# Designing a nanobody against an anti-sigma F factor antagonist

The target is the anti-sigma F factor antagonist from Clostridiaceae.

Target sequence: MRIHFETIYNNLVIKLNGELDHHTAEEIRDEIDKEIDNNNVKNIIFDLEDMHFMDSSGIGVVIGRYKKVQKLGGQAAVINMNNRVERIFKMSGLFNIVKKFENKKEALERL

Starting nanobody, numbered sequentially along the chain: DVQLVESGGGLVQPGGSLRLSCAASESIDESHVIAWYRQGPGEQRELVAVIQVLDITKYADSVKGRFTISRDNAKNMVYLLMSNLRPEDTAVYYCNRDEEEPWGQGTQVTVSS

Folding the sequences together gives this model.
């Protein structure tokens, strides 16, 4: 239930700690949208190192943020997933819209 | 707790068609992943088709070109349209989210020569 932002050039790094589910999704969505709107953001990078759980509400947050930056001509990426969260991304098909990188440095270089 | 109820099975001749229905107890949308599985007599349950986020679809090789999975979110329904059915498609068909227990009762499809 904690979120930390870091803006590096036109990239927004979004570090999520805890669970992204129907209890947390609305607040997290609103916070990310405000950060994108208030900064010169083109690309987003989800840092999921401390993410332990994600359900369909969480999948919806990722889809919605992908769509938002796509309208700005940008891309969405994810880094630092554990095996459980990566399985969710694979099984849901999120890798069709979100690029996987090994770490923040690679994501910043390749976006 | 989303409950999924299968229906639409029956007896068909080889080369025939059937449409299976999967009714969800809650609203479904583009963020939900729902799949069809089947289990023949004495066999392991196998994945047949999946509808993923943004309605991206994937199929088992054995059914590609013959089966079509689709979703109607307004009706909370997922469908499996089966065409050009073969005797080896005979099985109990299940719809499920993420292979979560409990499985439904399934719907029997029998393709009889």
């Amino acid at each position: 239930m904690r979120i930390h932002f870091e803006t590096i050039y036109n990239n927004l790094v979004i570090k999520l700690n805890g669970e992204l589910d129907h209890h947390t999704a609305e607040e997290i969505r609103d916070e990310i949208d405000k950060e994108i709107d208030n900064n010169n953001v083109k690309n987003i990078i989800f840092d999921l190192e401390d993410m332990h759980f994600m359900d369909s509400s969480g999948i919806g947050v990722v889809i919605g943020r992908y769509k938002k930056v796509q309208k700005l001509g940008g891309q969405a990426a994810v880094i630092n997933m554990n095996n459980r969260v990566e399985r969710i991304f694979k099984m849901s098909g999120l890798f069709n819209i979100v690029k996987k990188f090994e770490n923040k440095k690679e994501a910043l270089e390749r976006l | 707790d989303v409950q999924l109820v299968e229906s639409g099975g029956g007896l068909v001749q080889p080369g025939g068609s059937l449409r299976l229905s999967c009714a969800a107890s809650e609203s479904i949308d583009e963020s939900h992943v729902i799949a069809w599985y089947r289990q023949g007599p004495g066999e392991q349950r196998e994945l047949v088709a999946v509808i993923q986020v943004l309605d991206i679809t994937k199929y088992a090789d054995s059914v590609k070109g013959r089966f079509t999975i689709s979703r109607d979110n307004a009706k909370n329904m997922v469908y499996l349209l089966m065409s050009n059915l073969r005797p080896e498609d005979t099985a109990v068909y299940y719809c499920n989210r993420d292979e979560e227990e409990p499985w439904g009762q399934g719907t029997q499809v029998t393709v009889s020569s």

All structures and binding effects here are computed, not measured, and may be mistaken.

## CDR1 and CDR2 against the target's helices

Q: Is the Q52->L candidate predicted to bind more strongly or more weakly than the starting design, our first reference?

A: More weakly. In CDR2, Q52 hydrogen-bonds to the backbone of target M91 and rests against S92 and G93. The candidate has no reliable pose, but leucine's side chain cannot make that bond, which may explain the drop.

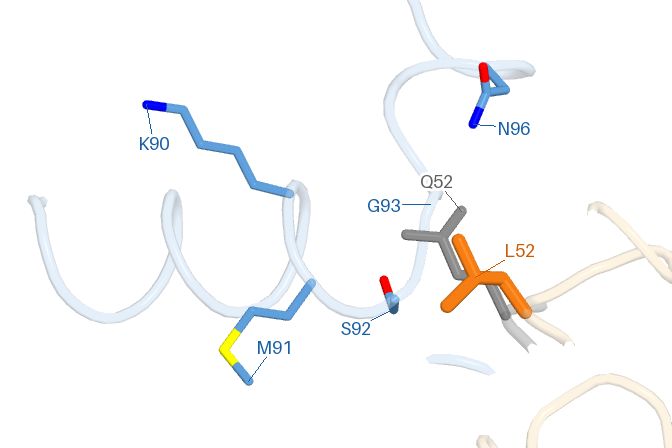
Q52->L near target M91, S92 and G93, with the old side chain gray, the new one orange and target residues blue. Here and below, any dashes link polar atoms that lie close in one sampled model; the text follows the consensus of the predictions, so the two can differ.

Q: Does S31->Y + L54->Y outperform the reference in predicted binding?

A: No, it underperforms. S31 in CDR1 bonds to the backbone of target S56 and touches I59, while L54 in CDR2 lies against target I63 and I97. The tyrosines may be hard to accommodate, but without a dependable pose neither can be singled out.

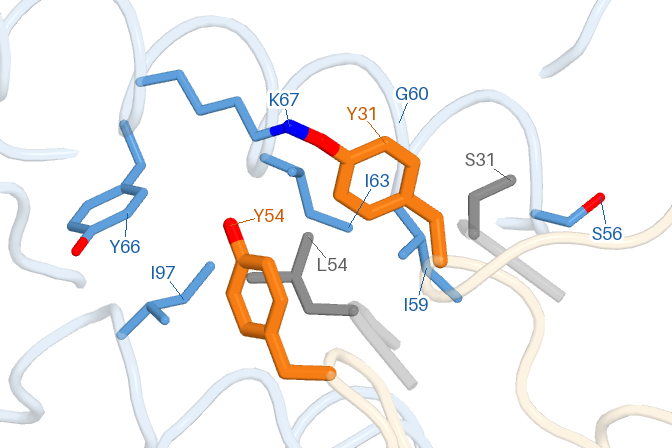
S31->Y + L54->Y near target S56, I59, I63 and I97.

Q: Would you expect E30->D + S31->T + H32->Y + E100->R to help the binder engage the target?

A: No, it should hinder engagement. In the reference, E30 forms a salt bridge with target K67, H32 grazes target S56, and E100 in CDR3 has no steady partner. A shorter acid might not reach the lysine, though the candidate's placement is too uncertain to tell.

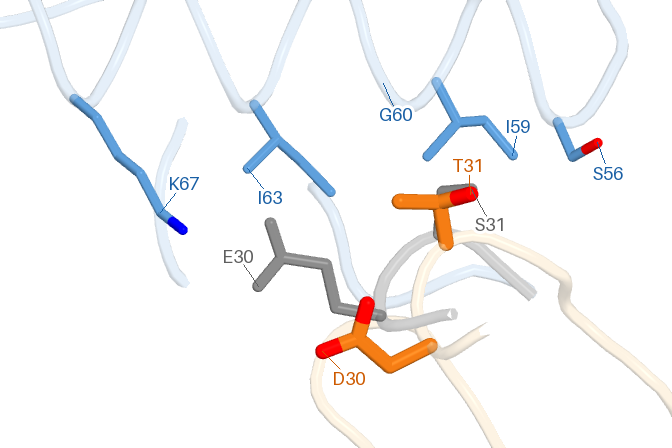
S31->T and E30->D near target S56, I59, I63 and K67.

Q: What does S31->K + H32->Q + V33->N + I56->H do to predicted affinity?

A: It lowers it, and no convincing pose emerges. The binder's V33 and I56, which lie against target S92 and N96 respectively, both turn polar, while a long lysine replaces the serine that bonds to target S56. Any of these could contribute.

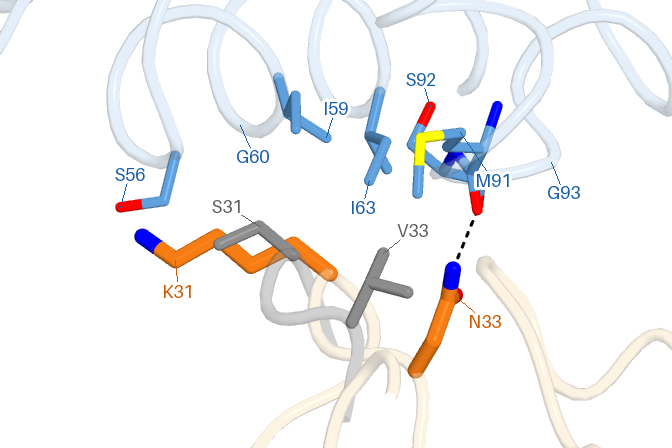
S31->K and V33->N near target S56, I59 and S92.

Q: Which better describes D29->S + V53->I in the model: a stronger binder than the reference, or a weaker one?

A: A stronger one, and it becomes the reference. Binder position 29 has no steady contact before or after. I53 keeps valine's backbone hydrogen bond to target S92 and its packing against I63, S92, G93 and L94. It also reaches target I97, as the binder's L54 loses its hold there. Better filling of this largely hydrophobic patch is the likely cause, though the substitutions are not tested separately.

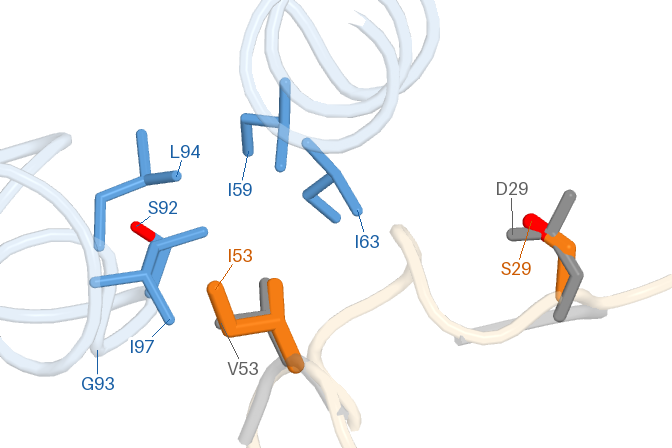
V53->I + D29->S, with target I63, S92, L94 and I97.

Q: Is it correct to say that H32->Y + V33->I is predicted to beat the reference?

A: No, performance is on par, so the reference stays. Y32 still touches target S56 but lacks histidine's hydrogen bond to it, while the binder's R97 gains one. I33 meets target S92 just as valine does. The exchange appears to even out.

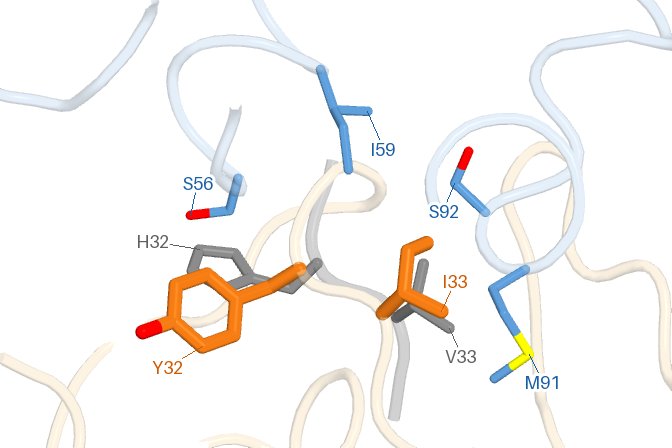
V33->I + H32->Y near target S56, I59, M91 and S92.

Q: Should E30->D + H32->Y + I53->V + E100->G help the binder engage?

A: No, it is expected to hinder engagement badly, and the model cannot settle on a pose. The candidate shortens the acid paired with target K67, replaces the histidine bonded to S56, and trims the isoleucine that reaches I97. Glycine may also loosen CDR3. Their shares of the loss are unknown.

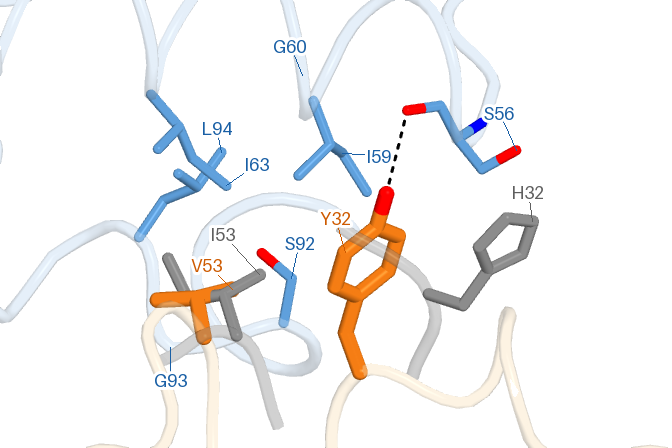
I53->V and H32->Y near target S56, I63, S92 and L94.

Q: How does V33->I + L54->F affect computed affinity?

A: It lowers it. In the reference, V33 sits against target S92, and L54 only brushes target I63, K67 and I97. Both substitutions add hydrophobic bulk, but with no trustworthy pose, the contacts offer no explanation.

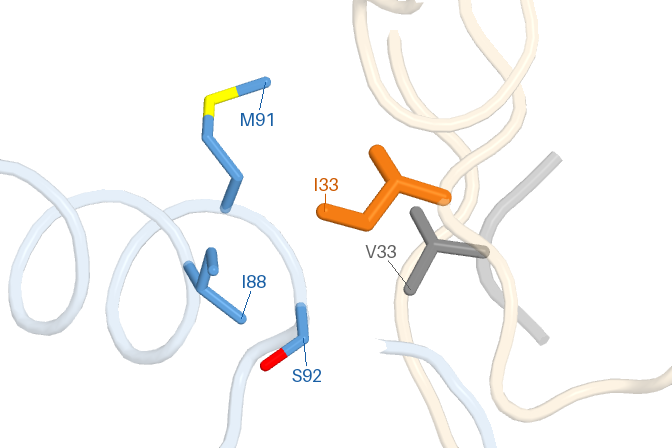
V33->I near target I88, M91 and S92.

## CDR3 and the neighboring loops

Q: Is E30->D + S31->I + E99->L + E100->Y modelled as a stronger or a weaker binder?

A: A stronger one, and it is the new reference. The pose shifts. In CDR3, where the glutamates make little contact, L99 now lies against target R87, and Y100 meets target F53, R84 and I88, hydrogen-bonding to R84.

In CDR1, D30 and I31 merely skim target S56, giving up the K67 salt bridge and the serine's hydrogen bond. Binder H32 instead makes a backbone hydrogen bond with S56 and packs against target I59 and G60, while binder I56 leaves target N96. The added CDR3 surface plausibly outweighs the losses.

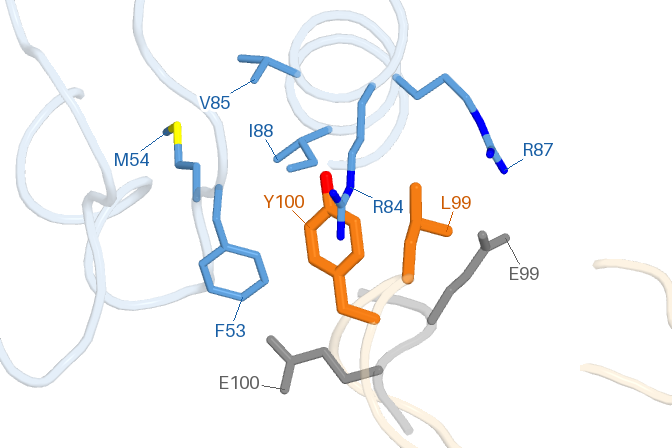
E100->Y and E99->L near target F53, R84, R87 and I88, with the old binder laid onto the new pose.

Q: Does I31->H + H32->Y outperform this reference in the predictions?

A: No, it underperforms. H31 gains contact with target G60, but Y32 touches only S56, without histidine's backbone hydrogen bond or its packing against target I59, G60 and I63. CDR1 seems to sit less snugly on that helix with this pair.

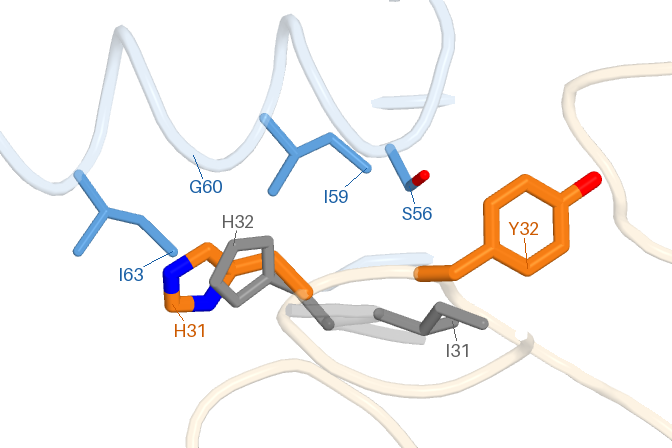
H32->Y + I31->H near target S56, I59, G60 and I63.

Q: Would you expect L54->F to improve engagement?

A: Yes, it should help, and it is carried forward. Leucine hardly reaches target I97, whereas the larger ring lies against I63, K67 and I97, a surface that offers plenty of hydrocarbon. Elsewhere, binder D98 gains a hydrogen bond to target S56, and Y100 loses packing against R84 and I88. This lone substitution earns the credit. Its earlier loss alongside V33->I suggests that the surrounding sequence matters.

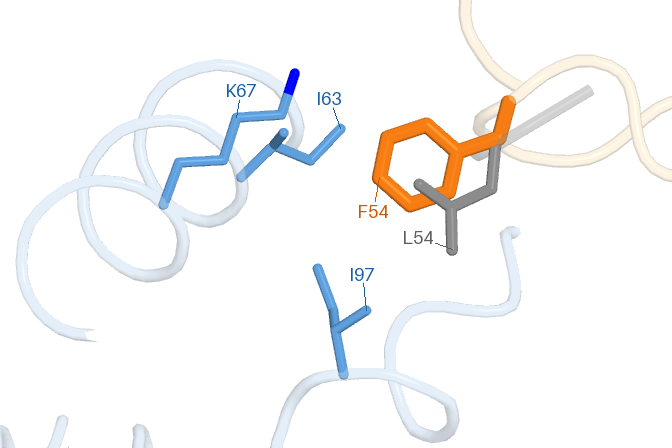
L54->F near target I63, K67 and I97.

Q: What does D30->E + I53->V + D98->L + L99->R do to predicted affinity?

A: It lowers it sharply, leaving no credible pose. D30 has little contact to lose, but leucine cannot replace D98's side-chain hydrogen bonding at target S56. Arginine puts a positive charge where L99 meets target R87, I88 and M91, and valine shortens the side chain that reaches I97. Several of these may add up.

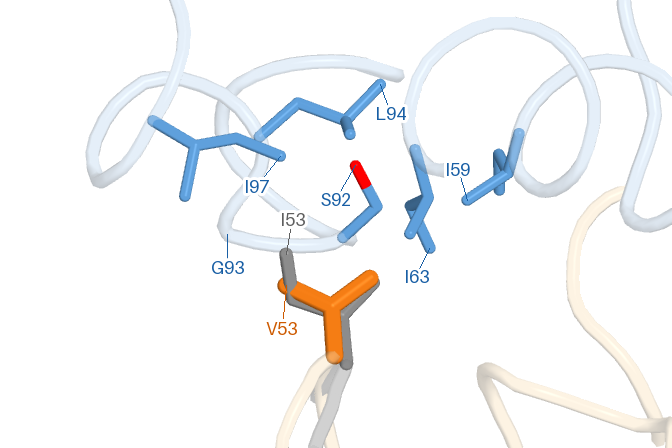
I53->V near target I63, S92, L94 and I97.

## Around target S56, I59 and M91

Q: On the current reference, is H32->Y + V33->I predicted to make a stronger binder or a weaker one?

A: A much stronger one, which becomes the reference. Y32 keeps the backbone hydrogen bond to target S56 and the packing against S56 and I59, and adds I63, which binder F54 releases. I33 extends valine's contacts with target M91 and S92 to I59 and I88. Binder Y100 also gains a hydrogen bond to target D55.

The same pair made no real difference earlier. The intervening substitutions and shifted pose probably put these hydrophobic surfaces within its reach.

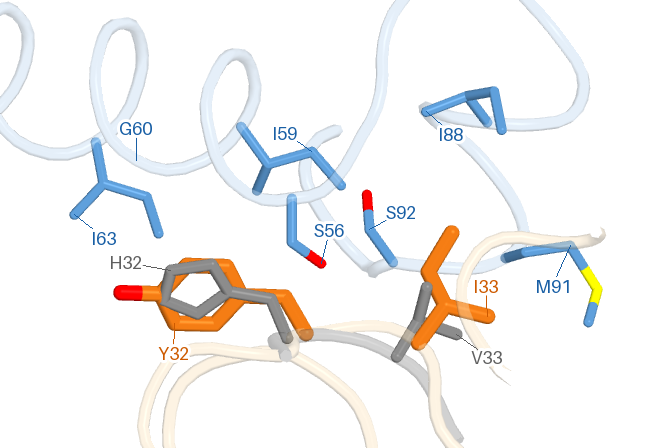
H32->Y + V33->I near target S56, I59, I63, I88 and M91.

Q: Is it fair to say that Q52->H beats the reference in computed binding?

A: No, it falls far short. Q52 now hydrogen-bonds to the backbone of both target K90 and M91. The candidate has no dependable pose, but histidine's rigid ring probably cannot place its polar atoms as the flexible amide does. With leucine also losing, this site seems to need the right geometry as well as polarity.

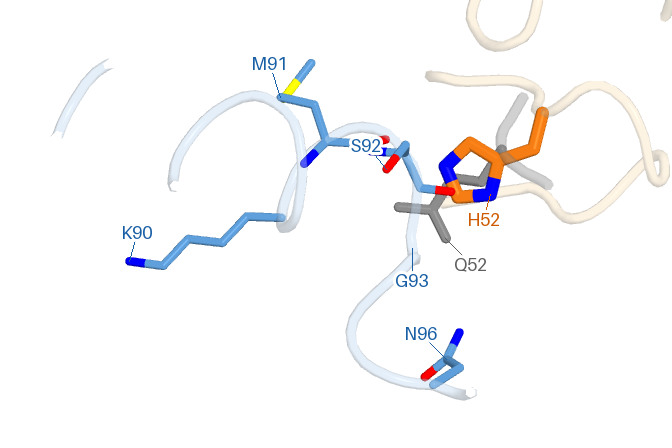
Q52->H near target K90, M91 and S92, with the candidate laid onto the earlier design's pose.

Q: Should I31->Y + I33->F help the binder engage the target?

A: No, it is predicted to hinder engagement severely. Y31 finds no steady partner, and F33 keeps target I59, M91 and S92 but loses I88. The binder's Y32 and D98 both lose backbone hydrogen bonds with target S56, although Y100 regains packing against R84 and I88. The added bulk may push the loops out of register.

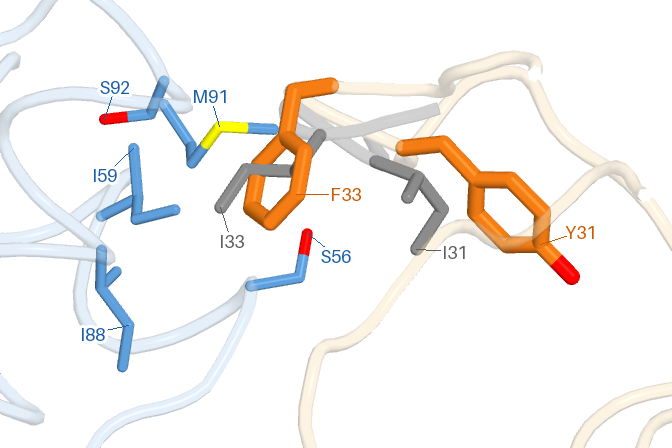
I33->F + I31->Y near target S56, I59, I88 and M91.

Q: What does Y32->R + Y100->V do to modelled affinity?

A: It lowers it. R32 preserves the backbone hydrogen bond to target S56 and the contact with I59, but trades I63 for G60. V100 has no steady contact, whereas tyrosine lies against target F53 and D55 and hydrogen-bonds to D55. Losing that CDR3 foothold is a plausible cause, though arginine may share the blame.

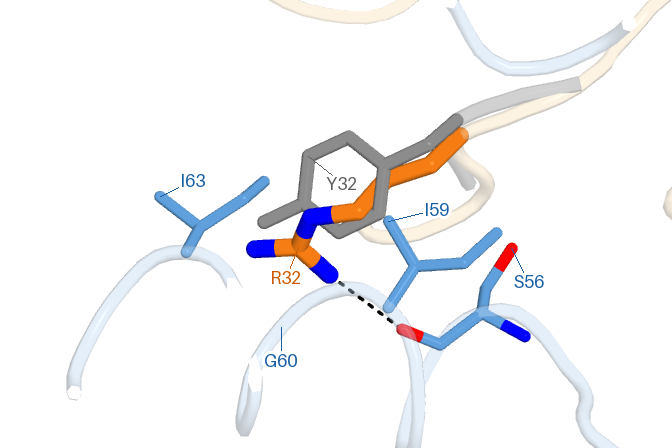
Y32->R near target S56, I59, G60 and I63.

## What this target wants

The best design carries D29->S + E30->D + S31->I + H32->Y + V33->I + V53->I + L54->F + E99->L + E100->Y. It is predicted to bind far better than the start, with a confidently modelled interface.

Final nanobody: DVQLVESGGGLVQPGGSLRLSCAASESISDIYIIAWYRQGPGEQRELVAVIQIFDITKYADSVKGRFTISRDNAKNMVYLLMSNLRPEDTAVYYCNRDLYEPWGQGTQVTVSS

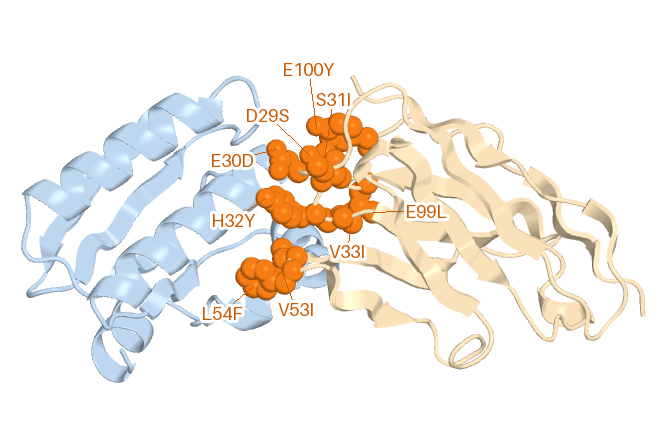
The final complex, with the target pale blue, the binder pale orange and side chains that differ from the start as orange spheres.

The predictions favor a hydrophobic center with side chains of matched size. In CDR1, Y32 covers target I59 and I63, and I33 fits against I59, I88 and M91. In CDR2, I53 spans target I63, L94 and I97 while bonding backbone to backbone with S92, and F54 adds a ring against I97. L99 in CDR3 and L47 in the framework also meet target M91.

Around that center, they favor precisely placed polar groups: glutamine at binder position 52 for the target's K90 and M91 backbone, aspartate at 98 for S56, and tyrosine at 100 for D55 and the neighboring F53. The original salt bridge to target K67 appears dispensable.

The clearest thing to avoid is replacing Q52 with leucine or histidine. Aromatic rings at binder positions 31 and 33, a return to valine at 53, and removal of D98, L99 or Y100 from the later designs are also disfavored, though only in combination with other substitutions. Context matters throughout: Y32, I33 and F54 each appear in losing candidates, yet all belong to the design predicted to bind best.